# Exploring substitutions in a minibinder against HmoA

The target is the heme-degrading monooxygenase HmoA from Microbacteriaceae.

Target sequence: MPLEIAFIPVNGAHADRFAQAATVALTDIFPQAPGFIRGECRRGVERPDTFVLLLEWERLEDHTEGFVKSELFIRWVELTDGLIAGAPVVEHWESTSGRGSAEKALA

Starting binder: KKKKKKKSKKKAKKLMAKMKRFIRMMKFLRRAIARYMLQMANSDEDDEAIAQYIELLMDQLEIAAERYVKVRKEFREAMKKQ

Predicted structure:
């Protein structure tokens, strides 16, 4: 189950609008894509003009052959049109380990 | 008779809406591609990310054009049966 990480440049003036668009995409666009598992969007602390979109897919081709060739991708591009300061950098990452959590920190 | 013709008109109307959607998609994609091509041309650096994103948009434009042609054929067939 690969993780897609998209590094998205966004001017600070558009940060709130982009966050709203990302929320719409995470609720109304990505969940309709075959093979989509879950996602979230975060803003850089050290680089506040960079957002990361984190999307989990069942298979790599669900993103690279499915989503990016679908009308859903066009909806995403339209939704974010004028808000993105440049081309996103998109990478895919595979799991190499199990997961850990801080039980005390969640209490 | 009227019910059958009414269903055919409904199918043709849905296909027309679909054609209009693909036309809007193609227009948008062409504008987006041009914008990123200009950004790449004005870049002082070799920006692989811009080139890859343009390629994705160009692939989408090709797919939209193919789908438009297919839906247009279906629309023409639906109009012949009216």
């Amino acid at each position: 189950m690969p993780l897609e990480i998209a590094f998205i440049p966004v001017n600070g003036a558009h940060a709130d609008r982009f966050a709203q668009a990302a929320t719409v995409a995470l609720t109304d666009i990505f969940p309709q894509a075959p093979g989509f598992i879950r996602g979230e969007c975060r803003r850089g602390v050290e680089r506040p003009d960079t957002f990361v979109l984190l999307l989990e897919w069942e298979r790599l081709e669900d993103h690279t052959e499915g989503f990016v060739k679908s009308e859903l991708f066009i909806r995403w591009v339209e939704l974010t049109d004028g808000l993105i300061a440049g081309a996103p950098v998109v990478e895919h990452w595979e799991s190499t380990s199990g997961r850990g959590s801080a039980e005390k920190a969640l209490a | 008779k009227k019910k059958k013709k009414k269903k055919s008109k409904k199918k043709a109307k849905k296909l027309m809406a679909k054609m209009k959607r693909f036309i809007r998609m193609m227009k948008f994609l062409r504008r987006a591609i041009a914008r990123y091509m200009l950004q790449m041309a004005n870049s002082d650096e070799d920006d692989e990310a811009i080139a890859q994103y343009i390629e994705l948009l160009m692939d989408q434009l090709e797919i939209a054009a193919e789908r438009y042609v297919k839906v247009r054929k279906e629309f023409r067939e639906a109009m012949k049966k009216q």

All structures and binding effects here are computed, and only experiments could confirm them.

## 1. Tyrosine 53 to asparagine

Tyr53, on the binder's second helix, rests against the target's Phe73, Ala87 and Pro88. In this binder, asparagine is predicted to reduce binding, so the starting design remains the reference.

No reliable bound arrangement emerges. A short polar side chain probably cannot cover this nonpolar patch as a ring does.

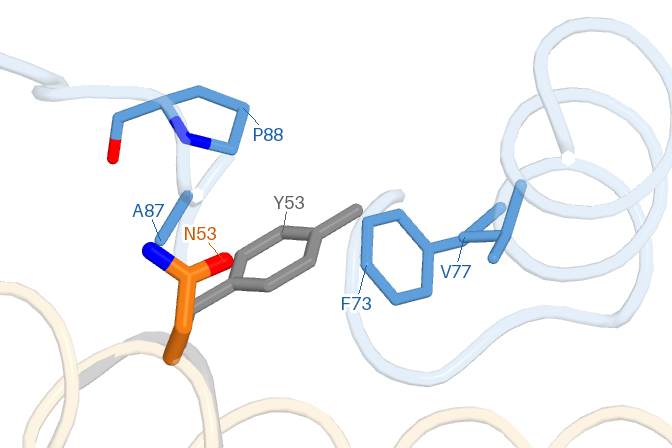
Tyrosine 53 to asparagine, overlaid on the reference pose near target Phe73, Ala87 and Pro88, with the old side chain gray, the new one orange and target residues blue. Throughout, dashed lines are the polar contacts of just the one model drawn; the text follows the consensus of the predictions, so the two can differ.

## 2. Leucine 15 to alanine

Leu15, on the first helix, has no lasting contact with the target. With alanine present, predicted binding appears unaffected, and the reference stands.

Alanine makes no contact either, which suggests this position contributes little to recognition.

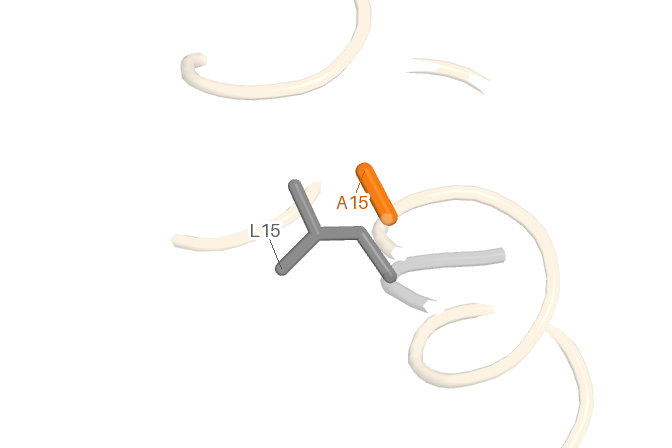
Leucine 15 to alanine, with no target residue near enough to draw.

## 3. Leucine 57 to methionine, isoleucine 63 to serine, arginine 67 to asparagine

Along the second helix, Leu57 touches target Val77, Ile63 touches target Lys69, and Arg67 grazes target Lys69 and Glu71. Grafting these substitutions onto the reference leaves its modelled grip about the same, and they are dropped.

Met57 meets target Phe73, Ser63 and Asn67 lose contact, and Tyr53 gains a hydrogen bond to target Trp76. Gains and losses may cancel.

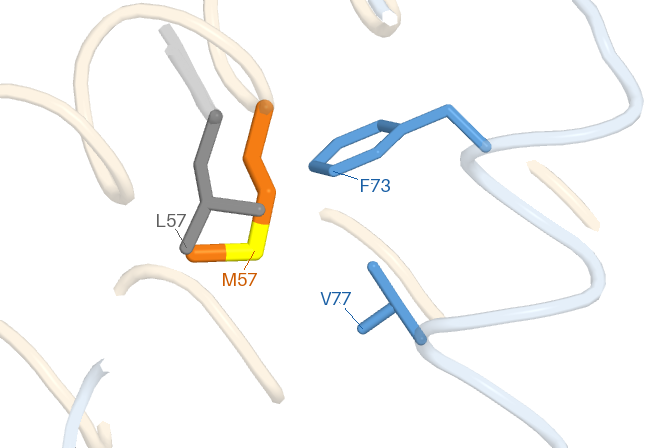
Leucine 57 to methionine beside target Phe73 and Val77.

## 4. Arginine 21 to histidine, phenylalanine 28 to tyrosine, arginine 35 to tyrosine

On the first helix, Arg21 and Arg35 form salt bridges with target Glu71 and Asp81 respectively, and Arg21 also lies near the like-charged target Arg75. Phe28 lies against target Val77, Glu78 and Asp81. With all three substitutions, the binder's hold is expected to loosen, so none is kept.

The mutant has no dependable placement on the target, and the loss cannot be assigned to one substitution.

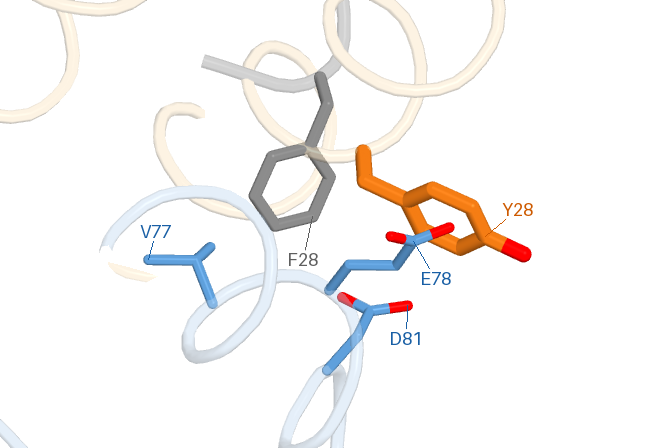
Phenylalanine 28 to tyrosine near target Val77, Glu78 and Asp81.

## 5. Arginine 21 to methionine, tyrosine 53 to arginine, glutamine 60 to arginine

Arg21 pairs with target Glu71, and Tyr53 covers its nonpolar patch. Gln60, on the second helix, hydrogen bonds to the backbone of target Val68 and Ser70 and touches target Lys69, Phe73 and Ile74. This mutant is predicted to bind more weakly than the reference and is set aside.

Its position on the target is uncertain. Placing two long, charged side chains against largely nonpolar surfaces may be costly, as may losing the salt bridge.

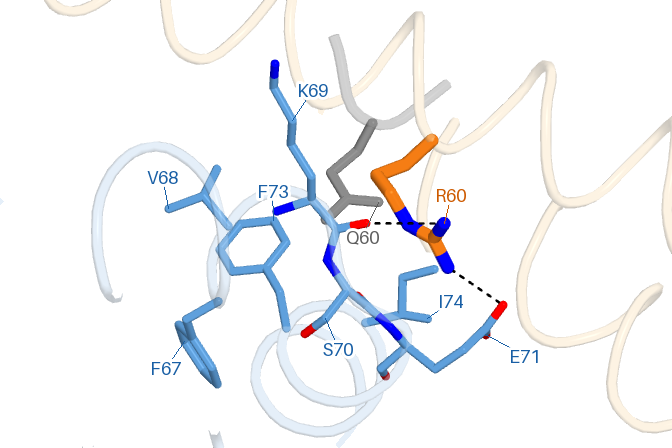
Glutamine 60 to arginine near target Val68, Lys69, Ser70, Phe73 and Ile74.

## 6. Leucine 56 to aspartate

Leu56, on the second helix, contacts target Val68. Here aspartate greatly boosts predicted binding, and the mutant becomes the reference.

Asp56 touches target Val68 and Phe73, while binder Ala49 reaches target Val89. These contacts do not readily explain so large a gain from a charge beside nonpolar residues.

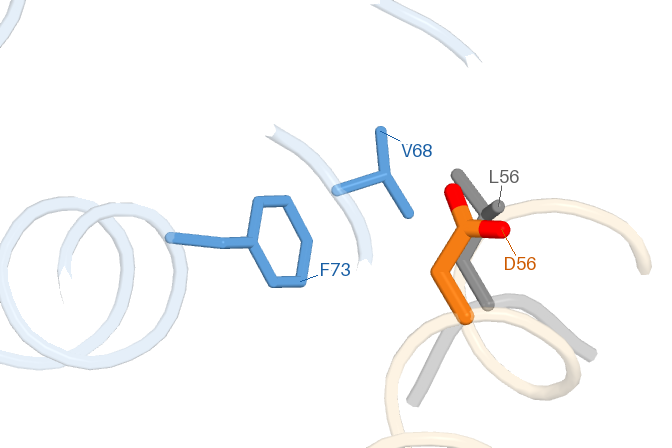
Leucine 56 to aspartate beside target Val68 and Phe73.

## 7. Alanine 32 to valine, aspartate 46 to lysine, glutamine 60 to alanine

Ala32 on the first helix and Asp46 in the connecting loop make no stable target contacts. Gln60 now hydrogen bonds to the backbone of target Val68, Lys69 and Ser70, alongside its packing. With these substitutions, modelled binding appears enhanced, and all three enter the reference.

Val32 meets target Asp81, Lys46 stays free, and Ala60 still touches target Phe73 and Ile74. Binder Leu29 also reaches target Ile74, while Gln39 loses a hydrogen bond to the backbone of target Ala85. Closer nonpolar packing may outweigh the lost bonds, though no substitution can be credited alone.

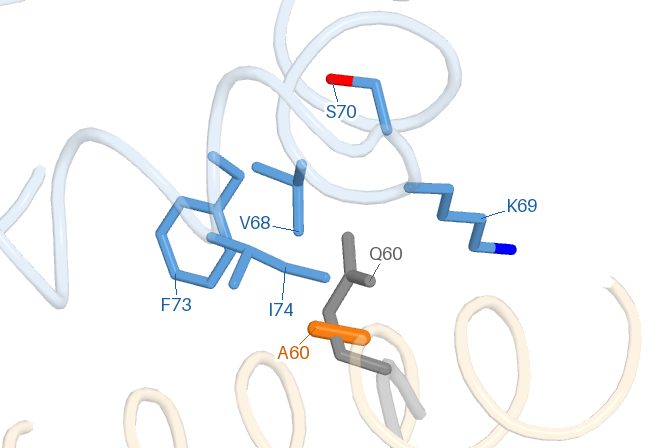
Glutamine 60 to alanine near target Val68, Lys69, Ser70, Phe73 and Ile74.

## 8. Tyrosine 36 to threonine, alanine 60 to isoleucine, isoleucine 63 to tyrosine

Tyr36, on the first helix, leans on the target loop at Gly86 and Ala87. Ala60 touches target Phe73 and Ile74, and Ile63 touches target Lys69. Adding these substitutions sharply loosens the predicted grip, and the reference stays.

No convincing complex results. Larger side chains at 60 and 63 may crowd the target helix, although neither is tested alone.

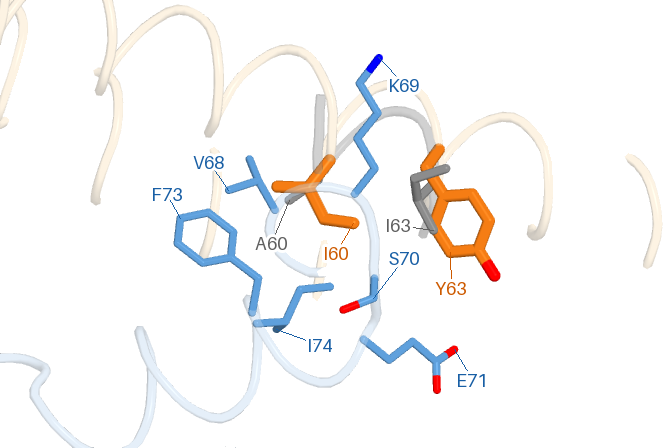
Alanine 60 to isoleucine and isoleucine 63 to tyrosine near target Lys69, Phe73 and Ile74.

## 9. Phenylalanine 28 to histidine, valine 32 to asparagine, aspartate 59 to tryptophan

Phe28 spans target Val77, Glu78 and Asp81, and Val32 also touches that aspartate. Asp59, on the second helix, meets target Lys69. With this trio, the hold is expected to loosen greatly, so it is discarded.

His28 and Asn32 both hydrogen bond to target Asp81, but His28 leaves target Val77, which Leu29 now touches. Trp59 stays against target Lys69. The salt bridge to target Asp81 passes from Arg35 to Arg31, and Arg35 bonds to the backbone of target Ile84. The new polar contacts may be poor compensation for Phe28's packing and the negative charge at 59.

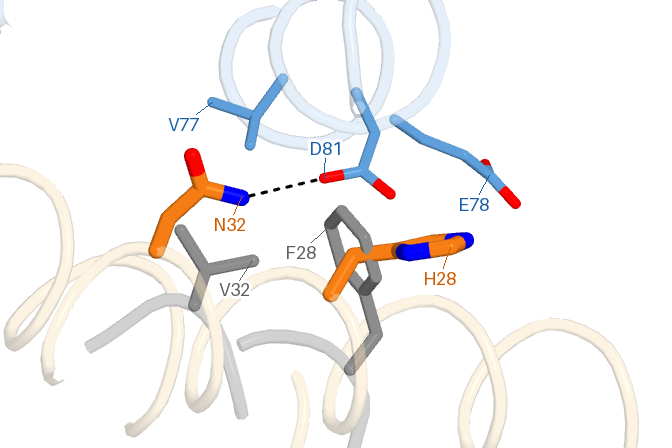
Phenylalanine 28 to histidine and valine 32 to asparagine beside target Val77, Glu78 and Asp81.

## 10. Arginine 35 to tyrosine

Arg35 forms a salt bridge with target Asp81. The tyrosine mutant is predicted to bind far more weakly than the reference and is not kept.

It has no well-defined binding mode. The bridge cannot form, but that need not be the cause: a broad, rigid ring may simply fit badly here.

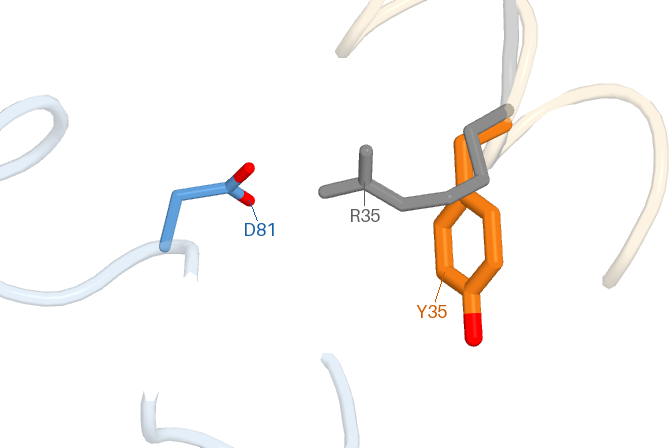
Arginine 35 to tyrosine, overlaid on the reference pose near target Asp81.

## 11. Methionine 25 to aspartate, glutamine 39 to methionine

On the first helix, Met25 touches target Ile74, while Gln39 has no persistent partner. In this binder, the pair boosts predicted binding, giving a new reference.

Asp25 still touches target Ile74 and forms a salt bridge with target Arg75, despite the like charge of target Glu71 nearby. Met39 stays free, and Ala60 loses contact with target Ile74. The bridge is a plausible cause, though the substitutions are not separated.

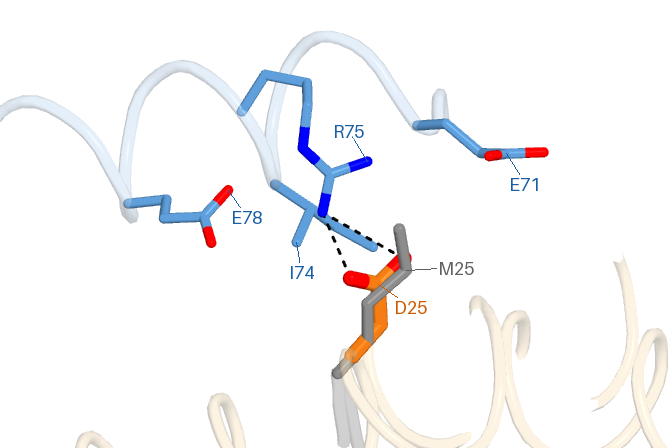
Methionine 25 to aspartate among target Glu71, Ile74, Arg75 and Glu78.

## 12. Tyrosine 53 to phenylalanine

Tyr53 now rests on target Ala87 and Pro88. With phenylalanine present, computed binding appears unaffected, and tyrosine stays.

Phe53 keeps both contacts and adds target Phe73. Elsewhere, Met39 gains target Gly86 and Val32 loses target Asp81. Together with the asparagine mutant, this suggests the ring matters more than its hydroxyl.

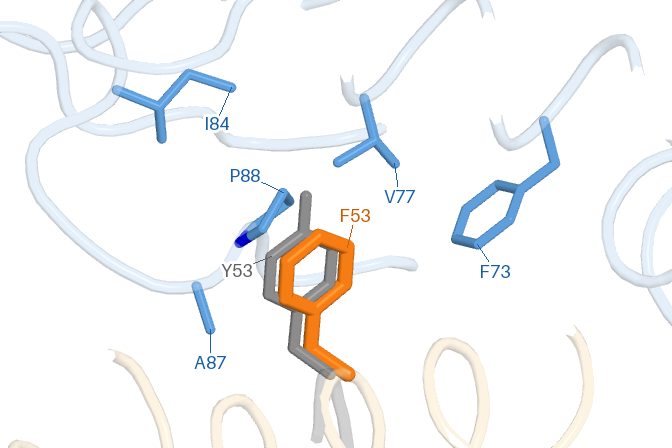
Tyrosine 53 to phenylalanine near target Phe73, Ala87 and Pro88.

## 13. Arginine 35 to lysine

Arg35 still pairs with target Asp81. Grafting lysine onto the reference leaves its predicted grip essentially unchanged, so arginine remains.

Lys35 preserves the salt bridge, as suits another flexible, positive side chain, and binder Phe22 gains contact with target Glu71.

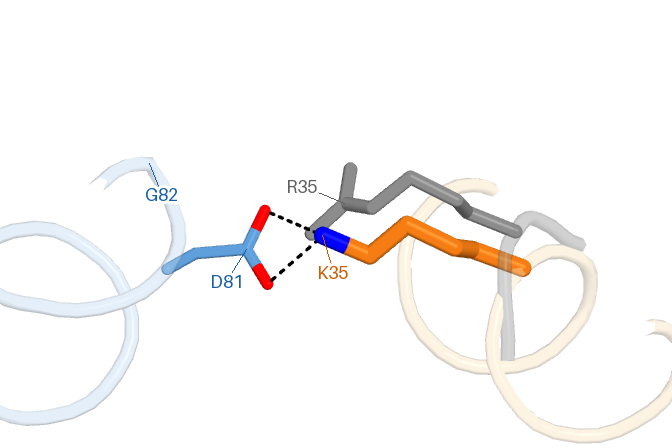
Arginine 35 to lysine beside target Asp81.

## 14. Alanine 49 to leucine

Ala49, early in the second helix, only brushes target Ala87, Pro88 and Val89. With leucine there, the hold is expected to loosen, and alanine is retained.

Leu49 presses against target Val89, and Met39 reaches target Gly86. However, Val32 loses target Asp81, Asp56 loses target Phe73, and Arg67 trades its bridge with target Glu71 for a bond to the backbone of target Lys69. The extra bulk may shift the binder slightly.

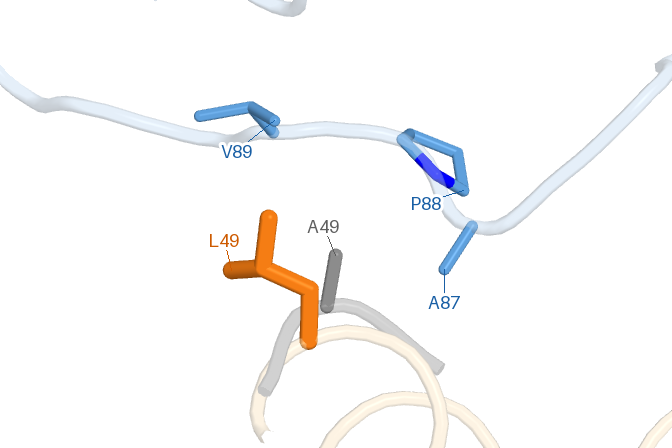
Alanine 49 to leucine near target Ala87, Pro88 and Val89.

## 15. Tyrosine 36 to methionine

Tyr36 lies against target Gly86 and Ala87 and hydrogen bonds to the glycine's backbone. The mutant is predicted to bind on par with the reference, which stays.

Met36 makes no lasting contact, but Met39 reaches target Gly86 and Tyr53 reaches target Phe73, perhaps compensating.

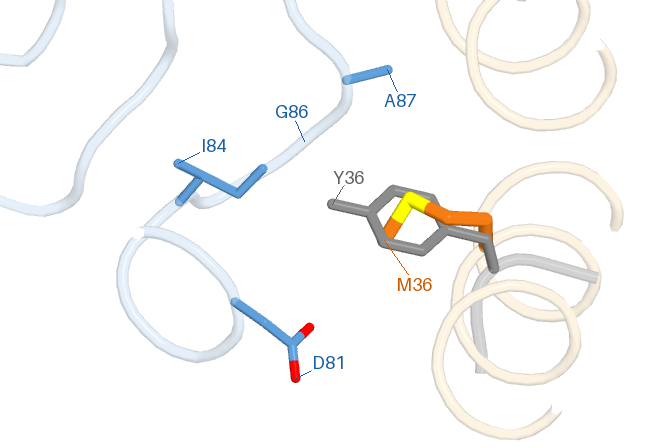
Tyrosine 36 to methionine near target Gly86 and Ala87.

## 16. Arginine 67 to histidine

Arg67 forms a salt bridge with target Glu71. In this binder, histidine does not appreciably alter predicted binding and is not adopted.

His67 only skims that glutamate, while Phe22 gains contact with it and Asp59 meets target Lys69. The bridge seems dispensable.

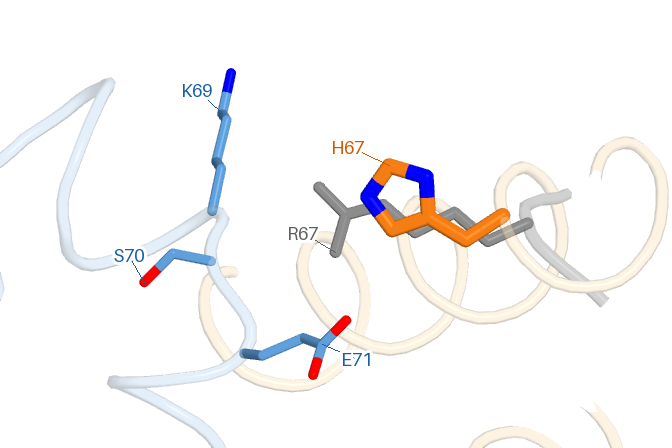
Arginine 67 to histidine near target Lys69, Ser70 and Glu71.

## 17. Phenylalanine 28 to tyrosine

Phe28 covers target Val77, Glu78 and Asp81. With tyrosine as the sole substitution, modelled binding appears diminished, so phenylalanine stays.

Tyr28 keeps the first two contacts. Tyr36 loses its hydrogen bond to target Gly86, while Tyr53 gains target Phe73. As with histidine, a more polar ring may sit less comfortably on this helix.

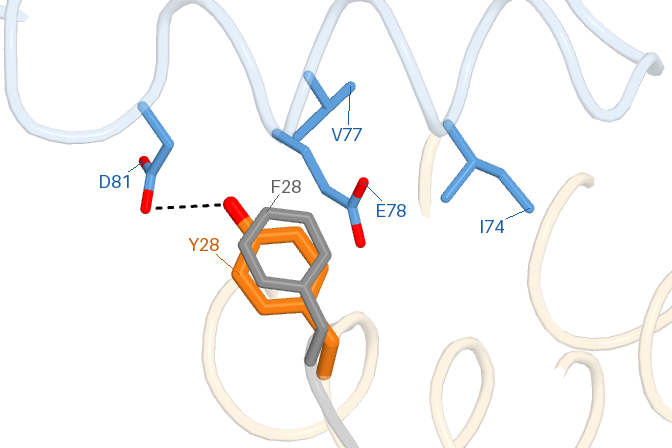
Phenylalanine 28 to tyrosine near target Ile74, Val77, Glu78 and Asp81.

## 18. Isoleucine 63 to alanine

Ile63 contacts target Lys69. Grafting alanine onto the reference improves its predicted grip, and the substitution is carried forward.

Ala63 keeps the contact. Arg67 now bonds to the backbone of target Lys69 and rests against target Glu71 without a salt bridge, while Asp56 loses target Phe73. A small nonpolar side chain may let the helix settle more comfortably.

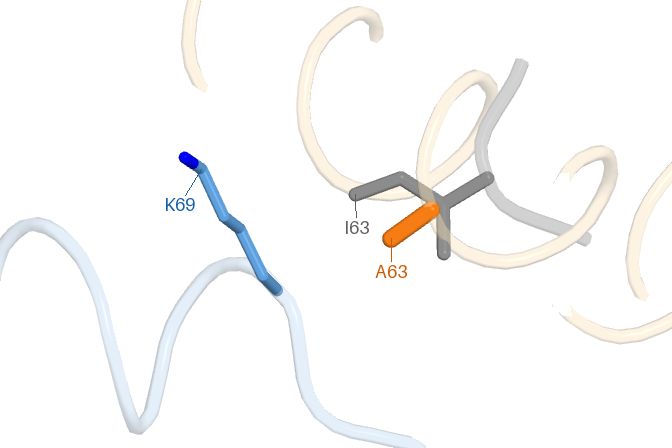
Isoleucine 63 to alanine beside target Lys69.

## 19. Arginine 35 to aspartate

Arg35 again bridges to target Asp81. With the charge reversed, the binder's hold is expected to stay about the same, and the reference stands.

Asp35 has no stable contact, but Arg31 takes over the bridge. Phe28 replaces Val32 against target Asp81, and Met39 reaches target Gly86. A neighboring arginine can apparently supply the charge, which points to shape as tyrosine's problem.

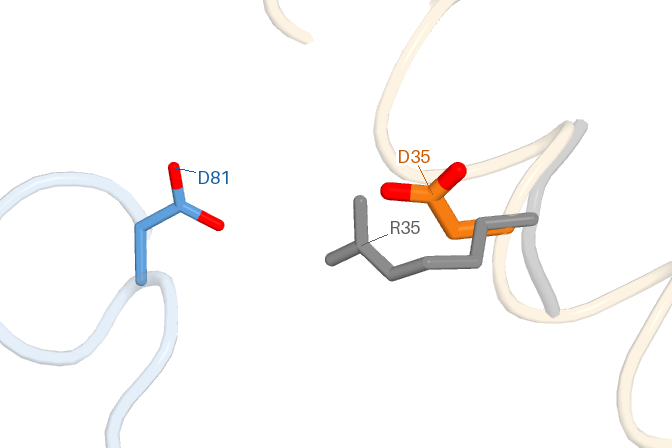
Arginine 35 to aspartate near target Asp81.

## What this target wants from a binder

The best design is mutant 18, which has a confidently modelled interface and is predicted to bind far better than the start. It carries Asp25, Val32, Met39, Lys46, Asp56, Ala60 and Ala63.

Final binder: KKKKKKKSKKKAKKLMAKMKRFIRDMKFLRRVIARYMLMMANSDEKDEAIAQYIEDLMDALEAAAERYVKVRKEFREAMKKQ

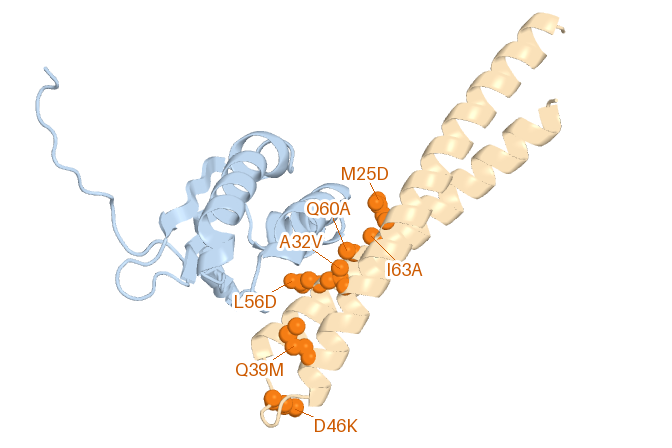
The final complex, with the target pale blue, the binder pale orange and substituted side chains as orange spheres.

The predictions favor nonpolar cover for the target helix at Phe73, Ile74 and Val77, supplied by binder Phe28, Leu29, Val32, Leu57 and Ala60. Position 28 does best with phenylalanine, and position 53 with an aromatic ring against target Ala87 and Pro88. Small side chains suit position 49 beside target Val89 and position 63 beside target Lys69, and probably position 60 too.

Around this core, the favored design pairs Asp25 with target Arg75, Arg21 with target Glu71, and Arg35 with target Asp81, although positions 35, 36 and 67 each tolerate losing their contacts. Aspartate at 56, beside target Val68, gives a large predicted gain whose cause remains unclear.

The predictions disfavor tyrosine at 35, more polar rings at 28, a short polar residue at 53, added bulk at 49 and, less certainly, large side chains at 60 and 63.